Q: The target is a SET domain-containing protein-lysine N-methyltransferase from Bacteroidota.

Target sequence: MQDTLYVKEVKGKGRGVFSSAPINAGEVVEACKLLVLKPADYDLASASCVINYSFYVDKDERIVGIATGFGSLYNHAAPANASHSIYKEDSRVDIIALRDIAADEEICINYHGEFDNPSTDWFVNRGLAYQP

Starting nanobody, numbered sequentially along the chain: EVQLVESGGGLVQAGESLRLSCAASGSNLNIYLMGWYRQPPGKQREGVAAITSEGTIAYAESVKGRFAISKANAKNTVYLQMNSLRPEDTAVYYCKVEIRFFEYWGQGTQVTVSS

Computed backbone of the complex, before any changes:
């Protein structure tokens, strides 16, 4: 699986992750170990570009991790063709195909934490009403 | 390091218009959401408008039909066109961006609407 993953510039989005071979729905695209930062290092990471490549391991405790492999390079889409799952006890994030992904199709996750649409709850939680 | 530069505030009379802008700078900006919040004098900060990378737009009820949010993706810039301004729109307006899972705030720009 990882032998087929590659990075390519995506217009307007920076780098993105692709596969040279098709991926079946439900397959683990990539299992990425996380370099988990100590809570004391959170402020240093947030003052730099490092935080932008991070995943929350525990948002309430301000614990973040840097994904190995391609884990920090997956772009956003809604609907996304992949999801991410954090396994706190194993310091890992898995990228999992939500549907069949064609060869050379960009692999995207949803940064909202919702699996297939922009969340109107995101706007409501911010005091905004969704507008078509 | 992400930096937000806001501009376009000022003093205007009721019924007039202003256009705010906010440019995000930094390396590898994977911006998901850009938006505007405001803090009226003596009140809590409240949401005004937001736009996502997919073009989904949301407004506070109090500004619907008067304010319009838009963006220029090539410049990582968000705009807020504020028409038919009212004294109650007086506030410090803050730009916010969300990059992947994290948020960043501008320093704020004052908008004052006199009667």
């Amino acid at each position: 699986m990882q032998d087929t993953l590659y990075v390519k510039e995506v217009k307007g989005k920076g780098r993105g992750v692709f596969s040279s071979a098709p991926i079946n729905a439900g397959e683990v695209v990539e299992a990425c170990k996380l370099l988990v930062l100590k809570p004391a290092d959170y402020d240093l990471a947030s003052a730099s570009c490092v935080i932008n490549y991070s995943f929350y391991v525990d948002k309430d405790e301000r614990i973040v991790g840097i994904a190995t492999g391609f884990g920090s390079l997956y772009n956003h889409a809604a609907p996304a063709n992949a999801s991410h799952s954090i396994y706190k006890e194993d310091s890992r994030v898995d990228i999992i195909a939500l549907r069949d992904i064609a060869a050379d199709e960009e692999i995207c996750i949803n940064y909202h934490g919702e699996f297939d649409n922009p969340s109107t709850d995101w706007f409501v939680n911010r005091g905004l009403a969704y507008q078509p | 390091e992400v930096q937000l530069v806001e501009s376009g505030g000022g003093l205007v009379q009721a019924g007039e218009s202003l256009r705010l802008s906010c440019a995000a700078s930094g390396s590898n900006l994977n911006i998901y959401l850009m938006g505007w919040y405001r803090q009226p004098p003596g009140k809590q900060r409240e949401g005004v408008a937001a736009i996502t990378s997919e073009g989904t737009i949301a407004y506070a009820e109090s500004v619907k039909g008067r304010f319009a949010i838009s963006k220029a993706n090539a410049k990582n810039t968000v705009y807020l066109q504020m028409n038919s301004l009212r004294p109650e729109d007086t506030a410090v307006y803050y730009c916010k961006v969300e990059i992947r899972f994290f948020e960043y705030w501008g320093q704020g720009t004052q908008v004052t609407v006199s009667s």

A: All structures and changes in binding described here come from computation, not measurement.

Q: What does Y32F+E54D, in the nanobody's CDR1 and CDR2, do?

A: The starting design has no reliable docking position, so neither old residue has known partners. The pair is predicted to be harmless but no help. The variant is just as hard to place, and the start remains the parent, the design to beat.

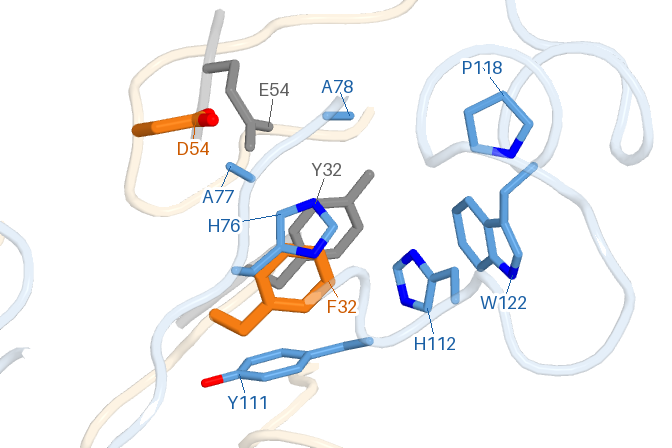
Y32F+E54D near target H76, Y111 and H112, with old side chains gray, new ones orange and target residues blue. Throughout, dashed lines are the polar contacts of just the one model drawn; some don't hold up in repeat predictions, and the text doesn't count them.

Q: What about L33M+Y59I, in the same two loops?

A: Again, the old contacts are unknown. Predicted affinity is about the same, no clear binding mode emerges, and neither mutation is kept.

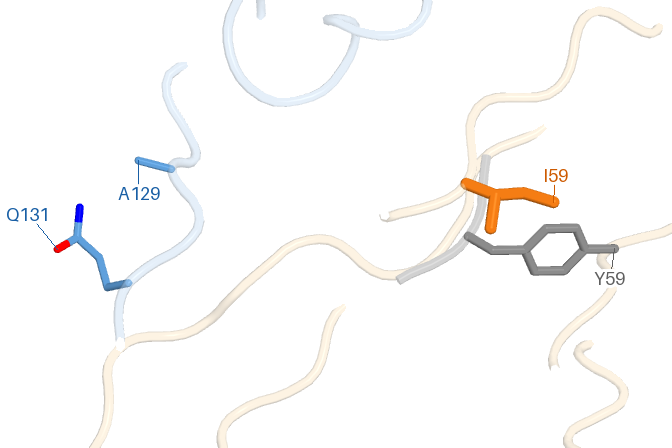
Y59I near target A129 and Q131.

Q: And Y32F+F101T, which reaches into CDR3?

A: Neither original residue can be placed on the target. This step is predicted to impair binding and is dropped. There are no contacts to explain it, but Y32F was tolerated in the earlier pair, so suspicion falls on trading a large hydrophobic ring for small, polar threonine.

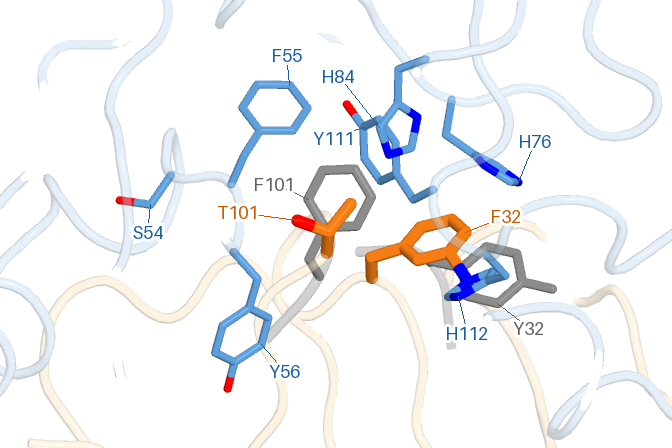
F101T+Y32F near target F55, Y56, H84 and Y111.

Q: How does S27M in CDR1 fare?

A: S27 has no assignable partner. Methionine leaves predicted binding essentially unchanged and the docking unresolved, so the parent stays.

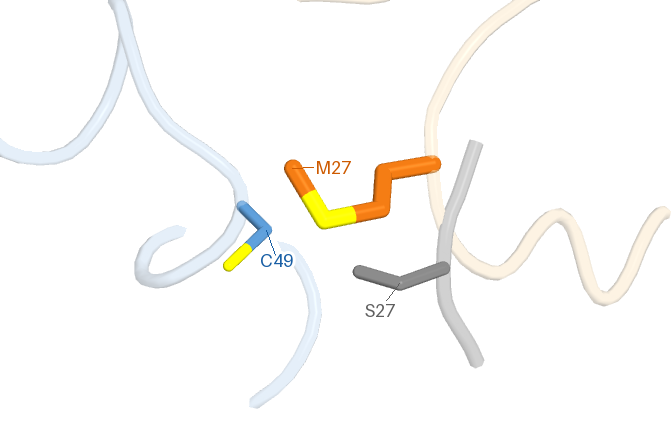
S27M near target C49.

Q: What happens with Y32F+T52S+K96E+E103D, spanning all three CDRs?

A: With the parent still unplaced, none has known contacts. The modelled interface improves, a credible pose appears, and this becomes the parent. F32 lies against target H76, Y111, H112 and W122, while S52 meets W122. E96 forms a salt bridge with target R126, and D103 has no consistent partner. Replacing a positive charge with a negative one beside an arginine plausibly helps, but the four mutations share the credit.

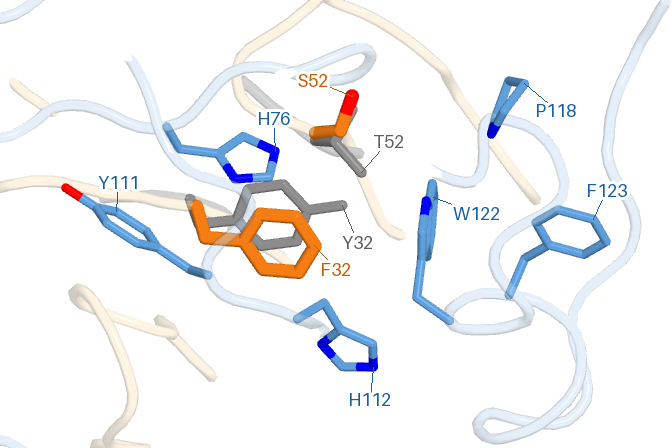
Y32F+T52S near target H76, Y111, H112 and W122.

Q: What comes of E98W+F101L in CDR3?

A: E98 has a salt bridge to target R126, and F101 rests on target F55, Y56, H84 and Y111. Predicted affinity is higher, and both mutations carry forward. W98 gives up the salt bridge to lie against target Y56, K59 and W122, while L101 keeps all its predecessor's partners except Y56. Binder L33 and A50 pick up target F123, and I99 reaches N52, though binder S27 and N28 lose contacts. Extra nonpolar packing may outweigh the lost polar bonds.

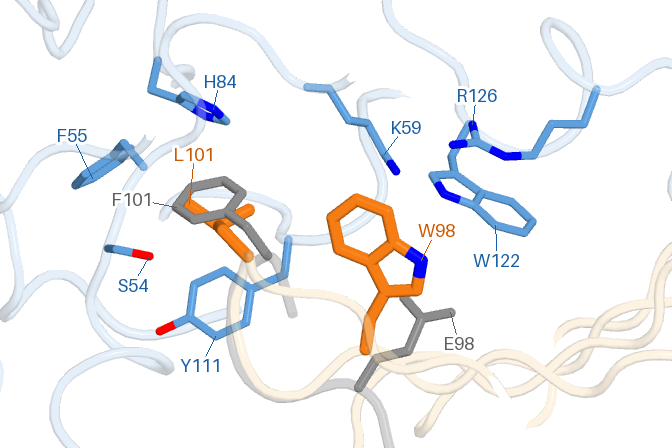
F101L+E98W near target F55, K59, H84, Y111 and W122.

Q: And F102W+D103T, further along that loop?

A: F102 sits among target Y42, I51, Y56 and V64. D103 hydrogen-bonds to target Y56 and makes salt bridges with K59 and R62. The pair is predicted to be very harmful and is discarded, with no dependable pose left. Tryptophan may be too bulky for that hydrophobic patch, and threonine cannot form salt bridges. Either could be responsible.

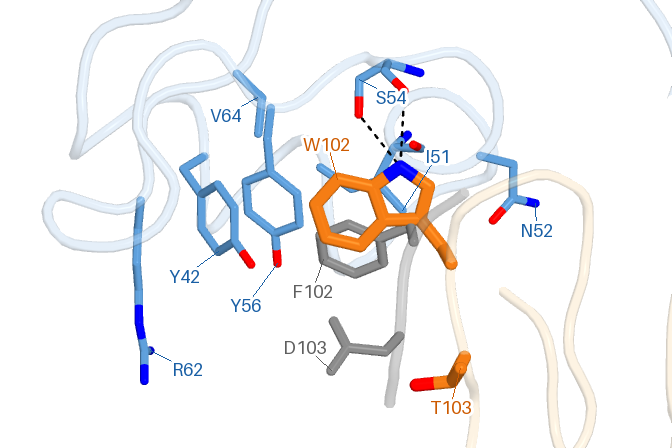
F102W+D103T near target Y42, I51, Y56, R62 and V64.

Q: What does A58N+E96K+L101K+F102Y do?

A: A58, in CDR2, contacts target F123, L128 and A129, and E96 now only grazes W122 and R126. L101 and F102 occupy their largely aromatic patches. Predicted affinity is much lower, the docking becomes uncertain, and the parent stands. Lysines beside an arginine and among aromatic rings are plausible liabilities, but no single mutation can be blamed.

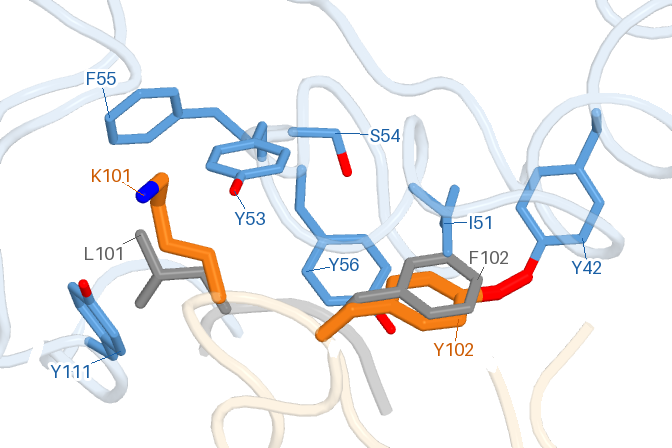
F102Y+L101K near target Y42, I51, F55, Y56 and Y111.

Q: How about S53A in CDR2?

A: S53 just brushes target H76. Removing its hydroxyl is expected to reduce affinity sharply, and the model can no longer place the nanobody, so serine stays. That faint contact does not explain so large an effect.

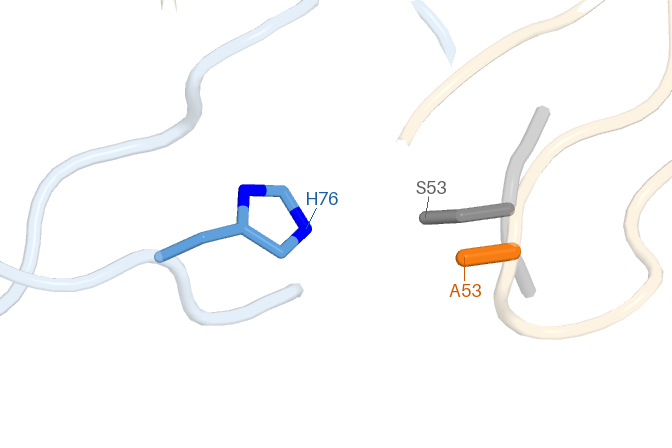
S53A near target H76.

Q: And A58D, in the same loop?

A: A58 lies against target F123, L128 and A129. Aspartate is predicted to improve binding greatly, giving a new parent. The pose shifts, and D58 sits against target F115 and F123. Binder L33, A50 and S52 all gain F115, while L33 leaves F123, A50 leaves W122 and T56 leaves Y130. D58 makes no salt bridge, so the benefit may come from reseating the loops around F115. The contacts do not show why aspartate prompts this.

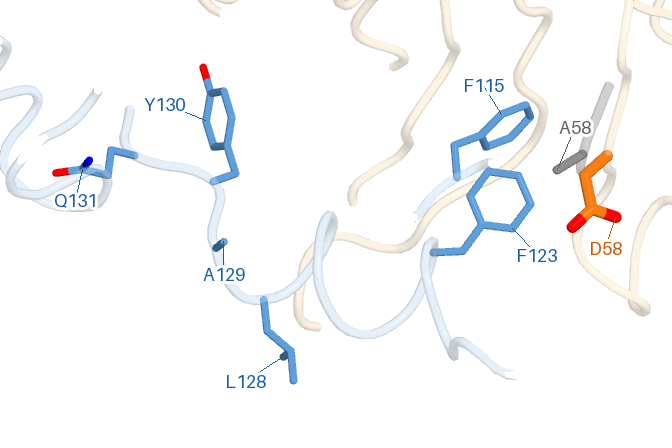
A58D near target F115, F123, L128 and A129.

Q: What is the effect of L33D+S52T+Y59L+L101N?

A: L33 touches target F115 and W122, S52 touches H112 and F115, and Y59 only skims F123. L101 rests on target F55, H84 and Y111. The modelled interface deteriorates badly, leaving no trustworthy pose, and the set is rejected. Turning two leucines polar probably costs packing against aromatic rings, though the other mutations may contribute.

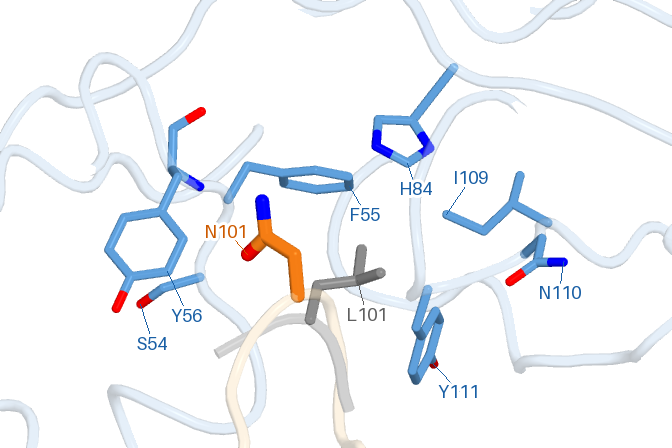
L101N near target F55, H84 and Y111.

Q: What about D103E alone?

A: D103 hydrogen-bonds to target Y56, forms salt bridges with K59, R62 and now R126, and also binds R62 through a backbone hydrogen bond. The mutation is predicted to impair binding severely and is not kept. E103 retains only K59. Binder F32, S52 and S53 also lose their contacts with target H112, although L33 gains one and R100 gains a hydrogen bond to the target S72 backbone. The charge is unchanged, so the extra methylene probably puts the carboxylate out of register with its partners.

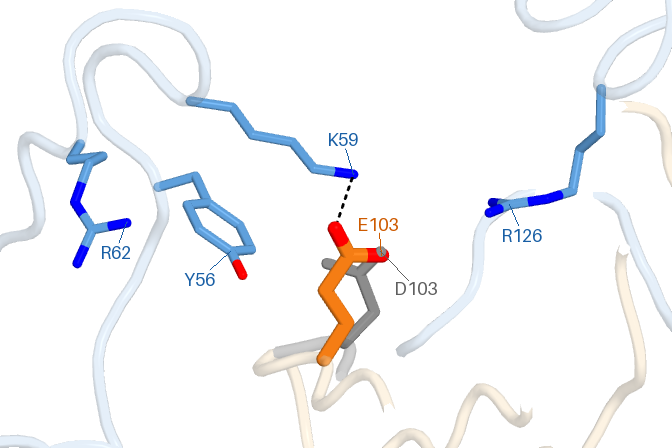
D103E near target Y56, K59, R62 and R126.

Q: How does F32Y+L33I+D58A+D103E compare?

A: F32 contacts target H76 and Y111 and has a backbone hydrogen bond to H112. L33 and D58 both touch target F115, and D103 holds its cluster of basic partners. Predicted affinity is far lower, so the parent is unchanged. The pose moves: Y32 loses H76 and the hydrogen bond, I33 trades F115 for H112, A58 returns to F123 and L128, and E103 hardly reaches R126. Binder A50 and S52 also leave F115, and new contacts near target Y130 and Q131 do not compensate. The set undoes A58D and repeats D103E, so the CDR1 mutations need not be at fault.

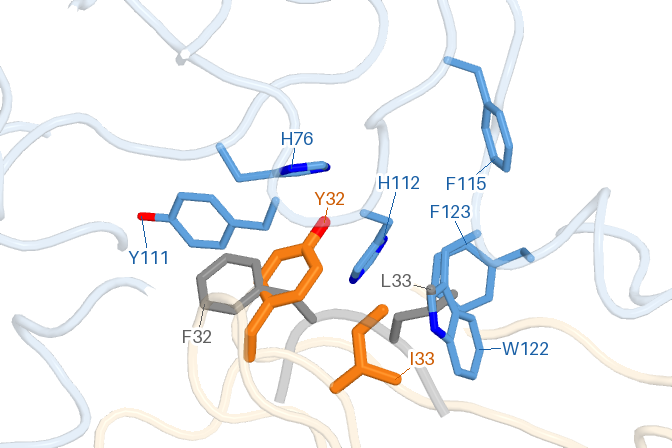
F32Y+L33I near target H76, Y111, H112, F115 and W122.

Q: And S52Y+W98F?

A: S52 sits against target H112 and F115, and W98 now touches only K59. This pair is expected to reduce affinity greatly and is set aside, with no convincing docking. Tyrosine may crowd a spot that suits serine, but the smaller ring at 98 could matter too.

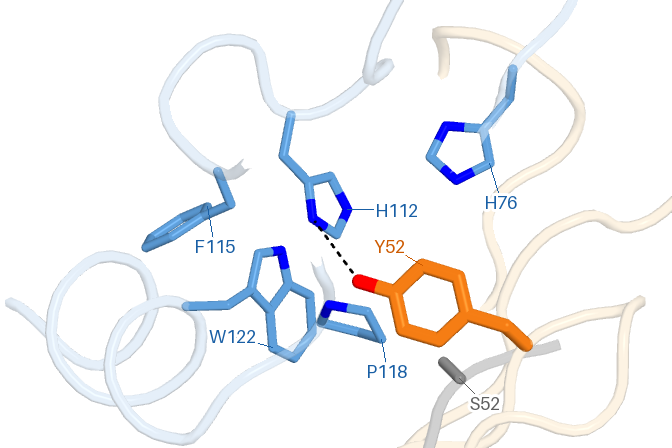
S52Y near target H76, H112, F115 and W122.

Q: What does I99S+R100T do to CDR3?

A: I99 leans on target N52. R100 lies against target N52, Y53, S72 and Y111, hydrogen-bonding to Y111 and to the backbone of Y53 and G71. The step is predicted to be very harmful, the pose becomes unreliable, and both originals stay. Threonine lacks arginine's reach and multiple hydrogen-bond donors, a likely cause, though I99S is not tested separately.

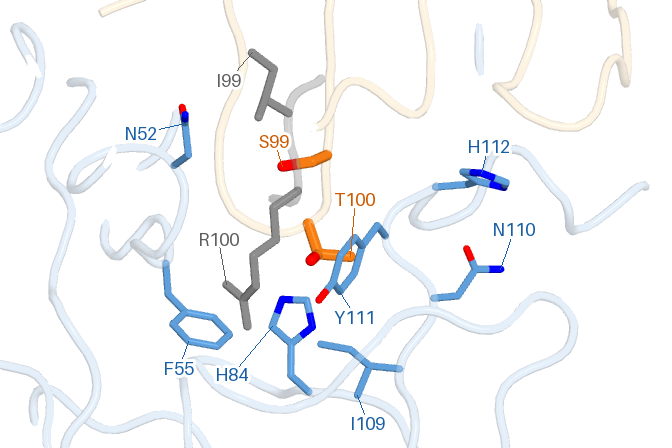
R100T+I99S, laid onto the parent's pose, near target N52, F55, H84 and Y111.

Q: What about S52N+T56I+R100M+F102R?

A: Binder S52 and T56 both touch target F115, R100 has its hydrogen-bond network, and F102 fills its hydrophobic patch. Predicted affinity is much lower, with no settled binding mode, and nothing is kept. Methionine cannot replace arginine's hydrogen bonds, and arginine at 102 would bring charge to a nonpolar surface. Both are reasonable suspects, but neither is isolated.

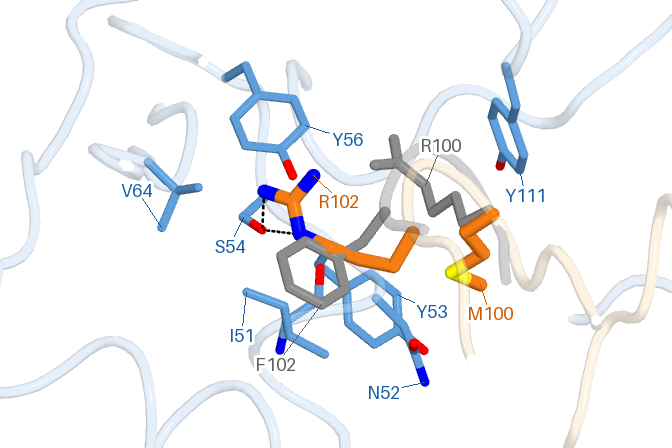
R100M+F102R near target I51, N52, Y53, Y56 and Y111.

Q: How does A50Q+F102W fare?

A: A50, in CDR2, nestles against target F115 and F123, while F102 contacts Y42, I51, Y56 and V64. The modelled interface deteriorates sharply, the nanobody cannot be placed with confidence, and the parent holds. Both side chains grow, so crowding is plausible at either site.

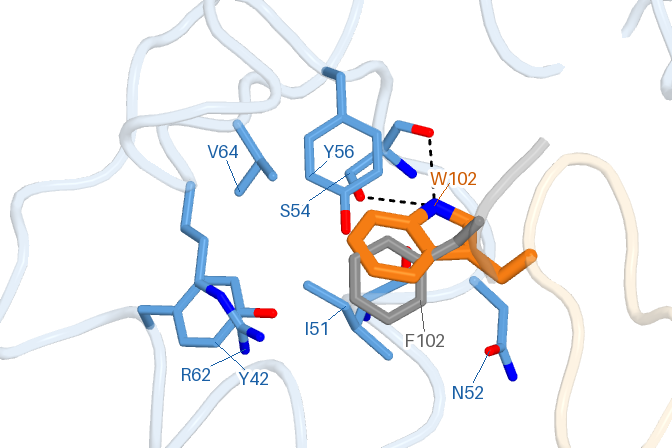
F102W near target Y42, I51, Y56 and V64.

Q: And F32Y+L33A+S52T+I99L?

A: F32 and S52 both contact target H112, L33 touches F115 and W122, and I99 meets N52. The combination is predicted to impair binding heavily and is dropped, again without a dependable pose. Alanine would remove much of the leucine's packing, and reversing two earlier mutations at 32 and 52 may add to the loss.

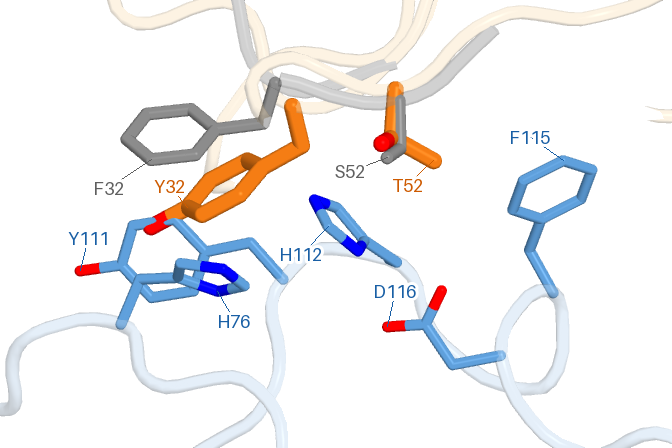
F32Y+S52T, laid onto the parent's pose, near target H76, Y111, H112 and F115.

Q: Which design comes out best overall?

A: The parent produced by the A58D step, carrying Y32F+T52S+A58D+K96E+E98W+F101L+E103D. Its predicted binding is far better than the start's, although the modelled interface is only moderately certain.

Its sequence: EVQLVESGGGLVQAGESLRLSCAASGSNLNIFLMGWYRQPPGKQREGVAAISSEGTIDYAESVKGRFAISKANAKNTVYLQMNSLRPEDTAVYYCEVWIRLFDYWGQGTQVTVSS

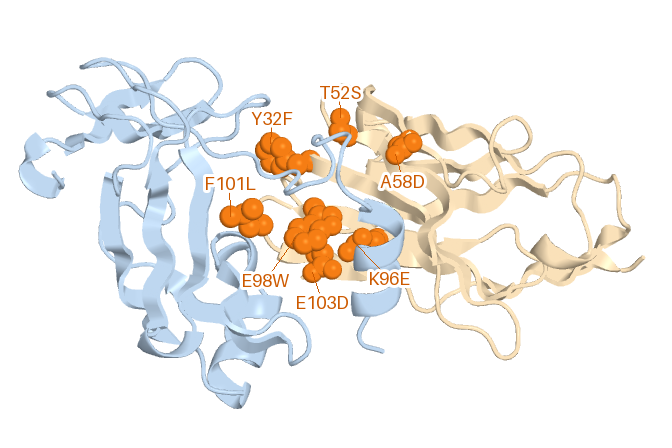
The whole final complex, with the target pale blue, the binder pale orange and side chains that differ from the start as orange spheres.

Q: What does this target want from a binder?

A: The predictions favor a CDR3 that matches several neighboring surfaces. Arginine at 100 supplies hydrogen bonds to target Y53, G71 and Y111. A hydrophobic residue at 101 covers target F55, H84 and Y111, and phenylalanine at 102 fits among Y42, I51, Y56 and V64. Aspartate at 103 engages target K59, R62 and R126, with glutamate at 96 also pairing with R126 and tryptophan at 98 lying against K59.

In the other loops, they favor F32 against target H76 and Y111, and L33 against F115 and W122. Small residues at 50 and 52, along with aspartate at 58, gather around target F115, while binder S53 and E54 hydrogen-bond to H112.

The clearest evidence comes from single mutations, which favor aspartate over alanine at 58, serine over alanine at 53, and aspartate over glutamate at 103. Less certainly, because these changes come in combinations, the predictions argue against bulk at 50 and 52, polar residues at 33 and 101, losing the arginine at 100, and replacing the phenylalanine at 102, even with another aromatic ring.